A phenylalanine on a target helix sits in the middle of this site, with charged residues along the same helix and a stretch of β-sheet nearby. The target is a GNAT family acetyltransferase from Ligilactobacillus, possibly a single domain of it, and the binder is a 64-residue helical minibinder.

Target: MIDFETVNIFLKNNQHVTIRPAFSSEANEVADFFKTVTEETEFLSKQADEASSPGEIWRFLRVSERSKNSLFIVAKSNGKVIGMGQVVFRNKKKSRHRATVSVAVKKEFWGMGLGTALMQGMTAFSEKNGAKQLELTVMSENKRAISLYERQGFIAVGRMPNAYLMKDGSFCDEISMVKIL

Starting binder: MLDESFKEEMREVSREIVEEGRKSGSDSEDAAFEKLFLYLDKSNYSMFDDFMYAARVLKKILNQ

In silico complex, binder last:
Amino acid sequence: MIDFETVNIFLKNNQHVTIRPAFSSEANEVADFFKTVTEETEFLSKQADEASSPGEIWRFLRVSERSKNSLFIVAKSNGKVIGMGQVVFRNKKKSRHRATVSVAVKKEFWGMGLGTALMQGMTAFSEKNGAKQLELTVMSENKRAISLYERQGFIAVGRMPNAYLMKDGSFCDEISMVKIL
Amino acid sequence: MLDESFKEEMREVSREIVEEGRKSGSDSEDAAFEKLFLYLDKSNYSMFDDFMYAARVLKKILNQ
């Protein structure tokens, strides 16, 4: 794969942020990030009942660093991980033009352009590496994420009703979105 | 994507990894997780959430 080009930006609050692939040595910072964002919202964890440990994250990052079909990026400022993105290419010949993306940003940094920067970086990386479309799923009640994806050129292509049982006992749909590149 | 097919696959793969390690008498917990994560990296289940789910399944089986 062509390398991810490090992105340096200033947020709307003039805070400097670097966006680049995560190192496995950053497992503690990534674990702290996920602990924070999973406490802030139900919209990011679709399967796990517990916060991921630094050890589990270290093992994931070690594999991700060497992966030929995936990329895990972090947004860092002042030594802390404040956002993440992931790109995963499908690995079969008939489908490897398709890549799945995900993004998460600490609530403290919402509305400052960080989500846009992460999405733009992943889009550029995916295009350079042969993606013809980007794919994601999102919970129907995650209006903020849906708005970001629409601004990035994603369109809804499917909806699974009642895909998630929320903590308050209500259901939430799963929306599938695609951006054609 | 976490459907029932994926969940069952993770149970079967984890059982195979643990069973093979017990037969050889040499597998550590770290070796088992490495085998699982390398399997996932070569599969269609390579999103962060897939790895975290699979790790939890393997941990449960290791503790049996």
């Amino acid at each position: 794969m062509i390398d991810f080009e490090t992105v340096n930006i200033f947020l709307k609050n003039n805070q400097h942020v670097t966006i680049r692939p995560a190192f496995s040595s950053e497992a503690n910072e990534v674990a702290d990030f996920f602990k924070t964002v999973t406490e802030e919202t139900e919209f990011l964890s679709k399967q796990a009942d517990e916060a991921s440990s630094p050890g589990e994250i270290w093992r994931f990052l070690r594999v991700s660093e060497r992966s030929k079909n995936s990329l895990f990026i972090v947004a860092k400022s002042n030594g802390k991980v404040i956002g993440m993105g992931q790109v995963v290419f499908r690995n079969k010949k008939k489908s490897r033009h398709r890549a799945t993306v995900s993004v998460a940003v600490k609530k403290e940094f919402w509305g400052m352009g960080l989500g846009t920067a992460l999405m733009q970086g992943m889009t550029a990386f995916s295009e350079k590496n042969g993606a013809k479309q980007l794919e994601l799923t999102v919970m129907s009640e995650n209006k903020r994420a849906i708005s970001l994806y629409e601004r990035q050129g994603f369109i809804a292509v499917g909806r699974m009703p009642n895909a998630y049982l929320m903590k308050d006992g209500s259901f939430c749909d799963e929306i599938s979105m695609v951006k054609i590149l | 994507m976490l459907d029932e097919s994926f969940k069952e696959e993770m149970r079967e793969v984890s059982r195979e990894i643990v069973e093979e390690g017990r037969k050889s008498g040499s597998d550590s917990e770290d070796a088992a997780f490495e085998k699982l994560f390398l399997y996932l990296d070569k599969s269609n289940y390579s999103m962060f959430d897939d790895f975290m789910y699979a790790a939890r399944v393997l941990k449960k089986i290791l503790n049996q």

Every structure and outcome here is computed, not measured. Each trial edits the baseline, the best design up to that point.

## Trial 1: Positions 47, 52, 53 and 56

The binder takes Met47Ile, Met52Leu, Tyr53Phe and Arg56Thr. Met47 lies against the target's sheet at Gln86, Val88 and Thr100. On the binder's third helix, Met52 meets target Ser52, Glu56 and the central Phe60, Tyr53 meets target Gln47, and Arg56 grazes a target loop.

The variant is predicted to bind far worse and has no reliable pose. Even conservative substitutions may add up to a poor fit, though none can be blamed individually.

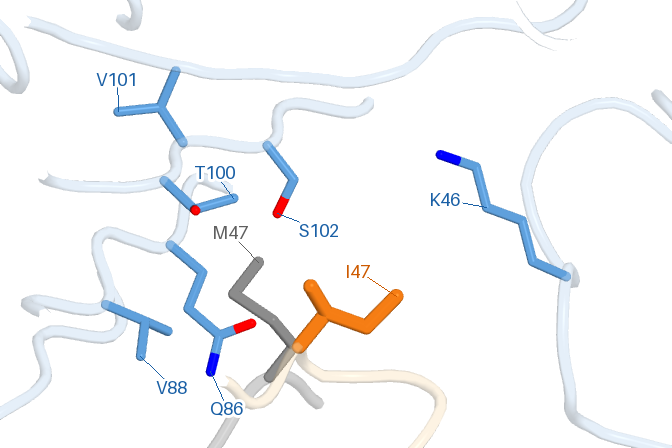
Met47Ile near target Gln86, Val88 and Thr100, with the old side chain gray, the new one orange and target residues blue. In every panel, a dashed line is a polar contact in that particular model; the text follows the consensus of the predictions, so the two can differ.

## Trial 2: Position 47

Met47Ser shortens the binder loop residue that covers target Gln86, Val88 and Thr100. The modelled interface deteriorates. Serine only brushes Gln86 and Val88, probably being too short to bury that surface.

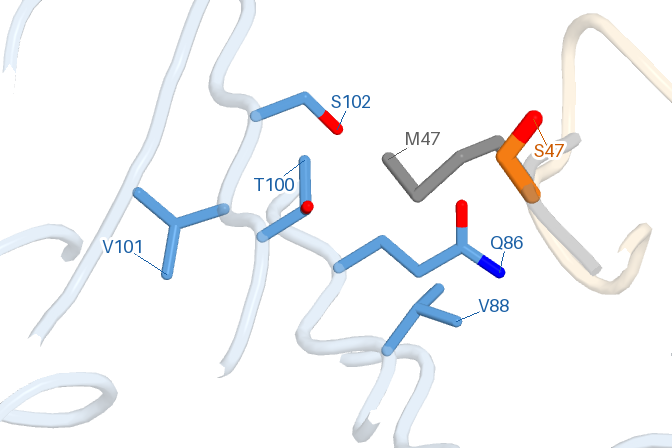
Met47Ser beside target Gln86, Val88 and Thr100.

## Trial 3: The binder's N-terminus and loop

Met47Ser is joined by Asp3Ser, Asn44Gly and Ser46Gly. Asp3 has no lasting target contact, Asn44 skims target Asn91, and Ser46 rests on target Val88 while making a backbone hydrogen bond to Gln86.

The score is essentially unchanged, and the baseline stays. Gly46 keeps the backbone bond, Ser47 again makes little contact, and binder Asp41 gains a backbone bond to target Asn69. A more flexible loop may offset the missing methionine.

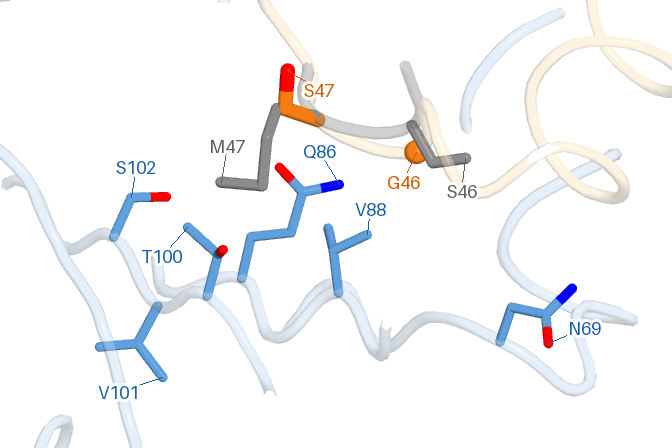
Met47Ser and Ser46Gly near target Asn69, Gln86 and Val88.

## Trial 4: Positions 6, 48, 50 and 56

The edits are Phe6Trp, Phe48Asp, Asp50Gly and Arg56Asn. Binder Phe48 nestles among target Phe34, Ile57 and Phe60, with a backbone bond to Gln86. The other three touch the target only lightly.

This design is expected to be a much weaker binder, and it cannot be placed with confidence. Burying a carboxylate in a hydrophobic pocket is a plausible cause, although glycine could also destabilize the third helix.

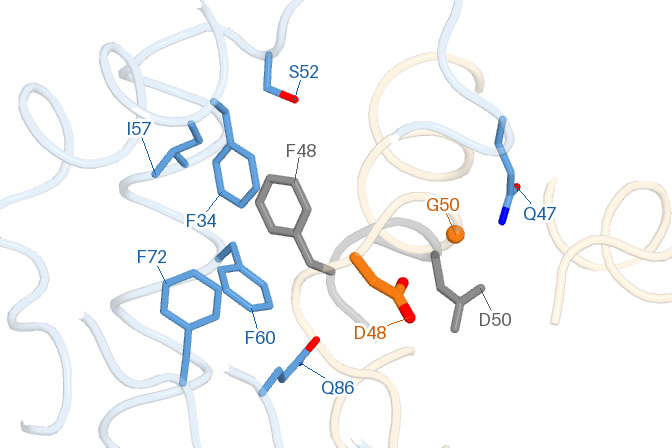
Phe48Asp and Asp50Gly overlaid on the baseline pose, near target Phe34, Gln47, Ile57 and Phe60.

## Trial 5: The second helix and loop

Leu36Ile, Ser43Asn, Asn44Gly and Tyr45Gln alter binder residues with little direct role in the interface. Ser43 and Asn44 graze target Asn91, while Leu36 and Tyr45 have no steady partner.

The modelled interface improves, and all four edits enter the baseline. Gly44 now brushes target Val88, Phe89 and Arg90, and Gln45 brushes Val88. Binder Glu29 replaces Asp30 in the salt bridge to target Arg59, Glu34 meets target Val63, and Phe37 trades target Arg59 and Phe60 for Ser64. Glycine may let the loop settle more easily, but no edit is isolated.

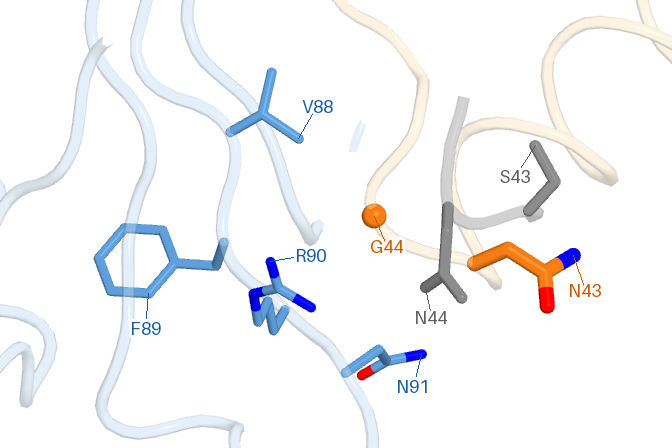
Asn44Gly and Ser43Asn beside target Val88, Phe89, Arg90 and Asn91.

## Trial 6: Positions 1, 29, 37 and 41

This trial combines Met1Asn, Glu29Arg, Phe37Ile and Asp41Pro in the binder. Met1 grazes target Glu174, Glu29 pairs with target Arg59, and Phe37 lies on target Val63, Ser64 and Ser67. Asp41 hydrogen-bonds to target Ser67 and Ser70, with a backbone bond to Asn69.

The result is far inferior by the score, with no dependable pose. Arg29 could repel target Arg59, and proline could distort the helix while removing the bonds to the serines.

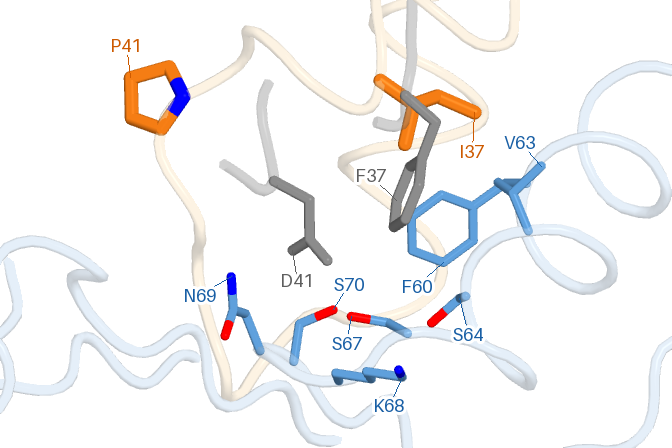
Phe37Ile and Asp41Pro overlaid on the baseline pose, near target Val63, Ser67, Asn69 and Ser70.

## Trial 7: Position 47 in the edited loop

Met47Ser is applied alone to the current baseline, where binder Met47 covers target Gln86, Val88, Thr100 and Ser102. Predicted binding is about the same, and methionine stays.

Serine just grazes target Phe60, Gln86 and Val88. Set beside trials 2 and 3, this suggests that the methionine's value depends on the surrounding loop. Both designs that tolerate serine carry Gly44, which is suggestive but not proof.

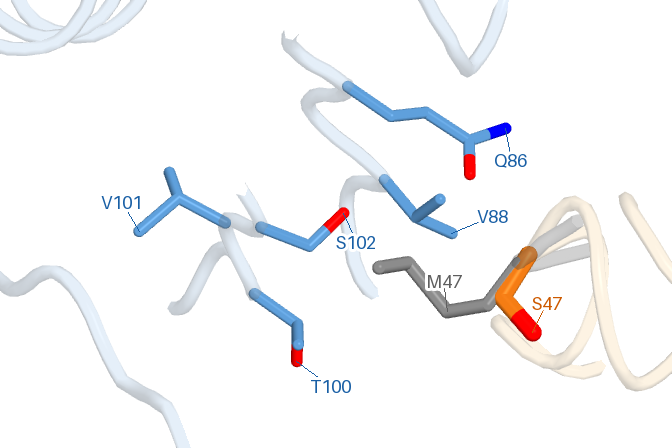
Met47Ser facing target Gln86, Val88, Thr100 and Ser102.

## Trial 8: Positions 33, 34, 46 and 47

Phe33Leu, Glu34Asp and Ser46Thr accompany Met47Ser. Binder Phe33 rests on target Arg59, and Glu34 touches target Val63 and pairs with Arg66. Ser46 holds its backbone bond to target Gln86, and Met47 covers the sheet.

The variant is predicted to bind worse, and its pose shifts. Asp34 pairs with target Arg59 and Arg62, and Thr46 adds a hydrogen bond to target Asn69, but Leu33 and Ser47 make only light contact. Binder Glu29 also ends up near the like-charged target Glu56. Lost packing and repulsion may outweigh the new polar bonds.

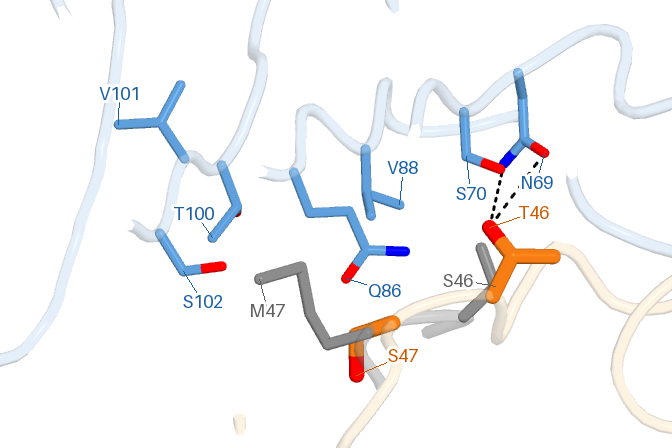
Ser46Thr and Met47Ser near target Asn69, Gln86 and Val88.

## Trial 9: Position 8

Glu8Ala changes a residue on the binder's first helix that has no steady target contact. The design is expected to be a weaker binder.

Alanine has no partner either. Binder Glu34 loses target Val63 and Met47 loses target Ser102, but the contacts do not explain how this distant edit acts.

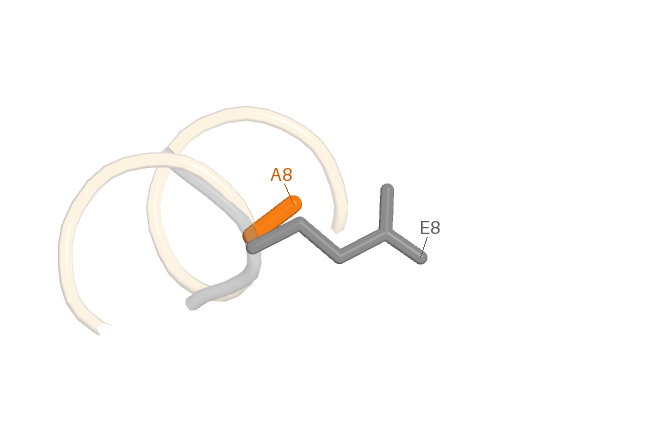
Glu8Ala, with no target residue close enough to draw.

## Trial 10: Position 48

Phe48Thr replaces the binder ring that sits among target Phe34, Ile57 and Phe60. The variant is inferior by the score.

Threonine keeps Phe34 and the backbone bond to target Gln86, and adds another hydrogen bond to Gln86, but no longer packs against Ile57 or Phe60. The added bond apparently cannot compensate for an underfilled pocket.

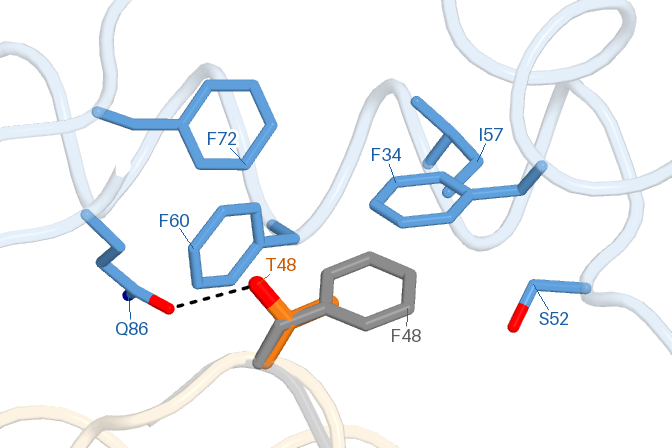
Phe48Thr among target Phe34, Ile57, Phe60 and Gln86.

## Trial 11: Positions 33, 37, 49 and 56

The binder receives Phe33Asp, Phe37Val, Asp49Tyr and Arg56Trp. Phe33 lies on target Arg59, and Phe37 on target Val63, Ser64 and Ser67. Asp49 skims a target loop, and Arg56 forms a salt bridge with target Glu56.

Predicted binding is much worse, and no trustworthy pose emerges. Removing both rings from the second helix may cost too much packing, though the new bulky residues could also interfere.

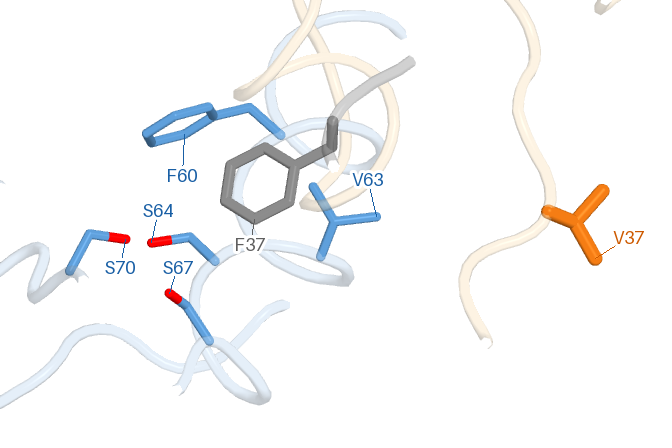
Phe37Val overlaid on the baseline pose, near target Phe60, Val63, Ser64 and Ser67.

## Trial 12: Position 41

Asp41Leu swaps in a nonpolar side chain of similar size where the binder hydrogen-bonds to target Ser67 and Ser70 and makes a backbone bond to Asn69. The modelled interface deteriorates sharply.

The backbone bond survives, but both bonds to the serines disappear, and binder Phe37 loses target Ser64 and Ser67. Leucine cannot accept hydrogen bonds through its side chain, so this single edit suggests that the serine hydroxyls need a polar partner.

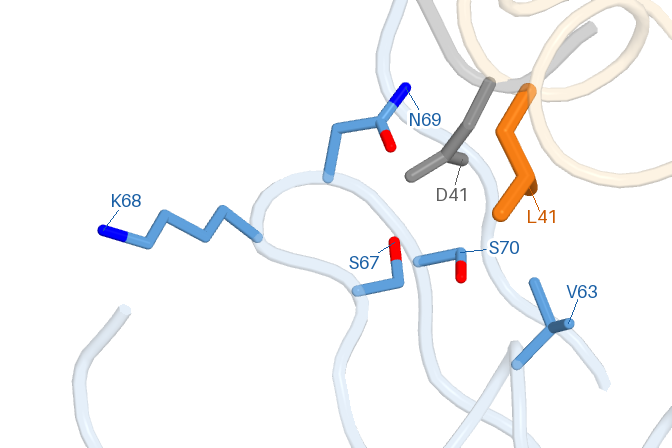
Asp41Leu beside target Ser67, Asn69 and Ser70.

## Trial 13: Positions 33, 42, 46 and 47

The edits are Phe33Met, Lys42Ser, Ser46Thr and Met47Ser. Binder Phe33 contacts target Arg59, Lys42 grazes target Asn69 and Asn91, Ser46 bonds through the backbone to target Gln86, and Met47 spans the sheet.

A far weaker binder is expected. Yet Met33 still meets Arg59, Ser42 makes a backbone bond to Asn91, and Thr46 keeps its own to Gln86. Ser47 loses packing, but trial 7 tolerates that, so the contacts leave the size of the drop unexplained.

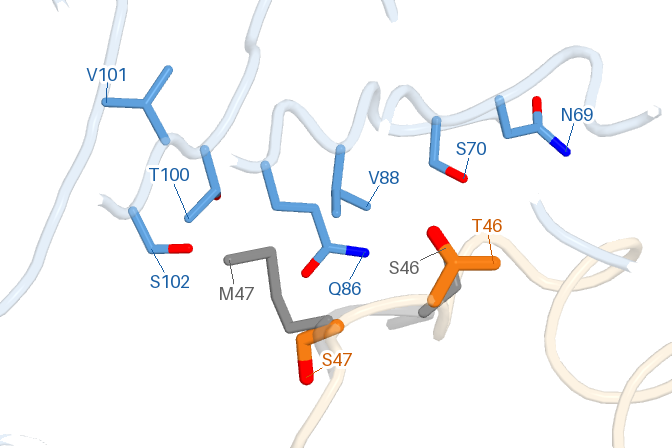
Ser46Thr and Met47Ser near target Gln86, Val88 and Thr100.

## Trial 14: Position 51

Phe51Ala removes a ring on the binder's third helix that lies against target Arg59 and Phe60. The variant is superior by the score and becomes the baseline.

Alanine still touches Phe60. Binder Asp30 takes over the Arg59 salt bridge from Glu29, Glu34 moves onto target Arg59, and Phe33 gains target Glu56. The ring may have crowded the interface, with the smaller residue letting the second helix sit more snugly.

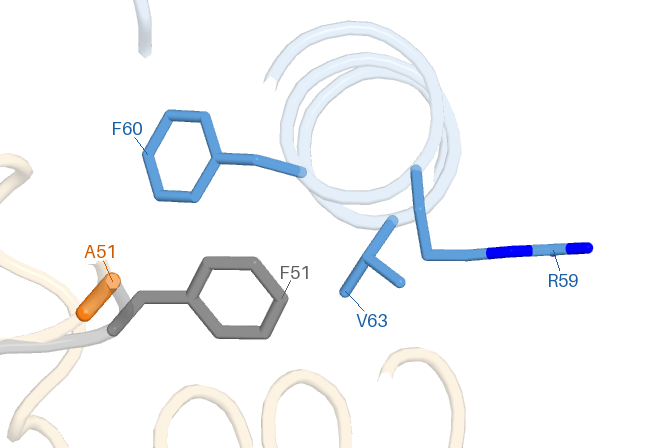
Phe51Ala facing target Arg59, Phe60 and Val63.

## Trial 15: Positions 30, 37, 47 and 48

Asp30Gln, Phe37Trp, Met47Glu and Phe48Gln all alter binder residues in the interface. Asp30 pairs with target Arg59, and Phe37 covers target Arg59, Phe60 and Val63. Met47 lies across the sheet, while Phe48 fills the pocket of target Phe34, Ile57, Phe60 and Phe72.

The design is predicted to bind far worse and has no reliable pose. Polar side chains probably suit the pocket and sheet poorly, but the neutralized Asp30 and larger ring at 37 may contribute.

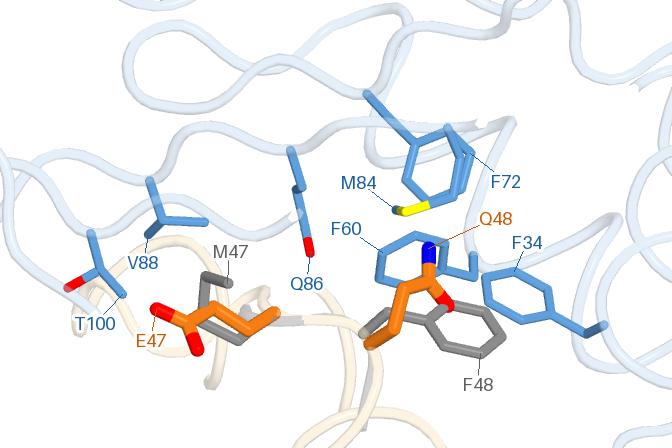
Phe48Gln and Met47Glu overlaid on the baseline pose, near target Phe34, Phe60, Phe72 and Val88.

## What the target wants

The best design is that of trial 14, carrying Leu36Ile, Ser43Asn, Asn44Gly, Tyr45Gln and Phe51Ala. It is predicted to bind far better than the start, with a confidently modelled interface.

Final binder: MLDESFKEEMREVSREIVEEGRKSGSDSEDAAFEKIFLYLDKNGQSMFDDAMYAARVLKKILNQ

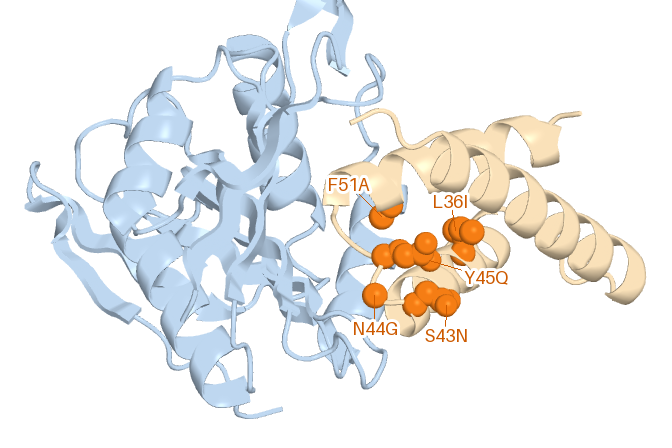
The final complex, with the target pale blue, the binder pale orange and side chains changed from the start as orange spheres.

The predictions favor a large hydrophobic residue at binder position 48, filling the pocket around target Phe60, and aspartate at 41, accepting hydrogen bonds from target Ser67 and Ser70. Position 51 does better with alanine than phenylalanine. Methionine is the safest choice at 47, although serine is tolerated in some loops. The favored loop carries Gly44 and keeps the backbone bond from 46 to target Gln86.

Along the target's helix, the model pairs Arg59 with binder Asp30 and Glu34, and packs binder Phe33 and Phe37 alongside, though these positions are never edited alone. The predictions argue against a small polar residue in the pocket, a nonpolar one at 41, or changing several interface residues at once.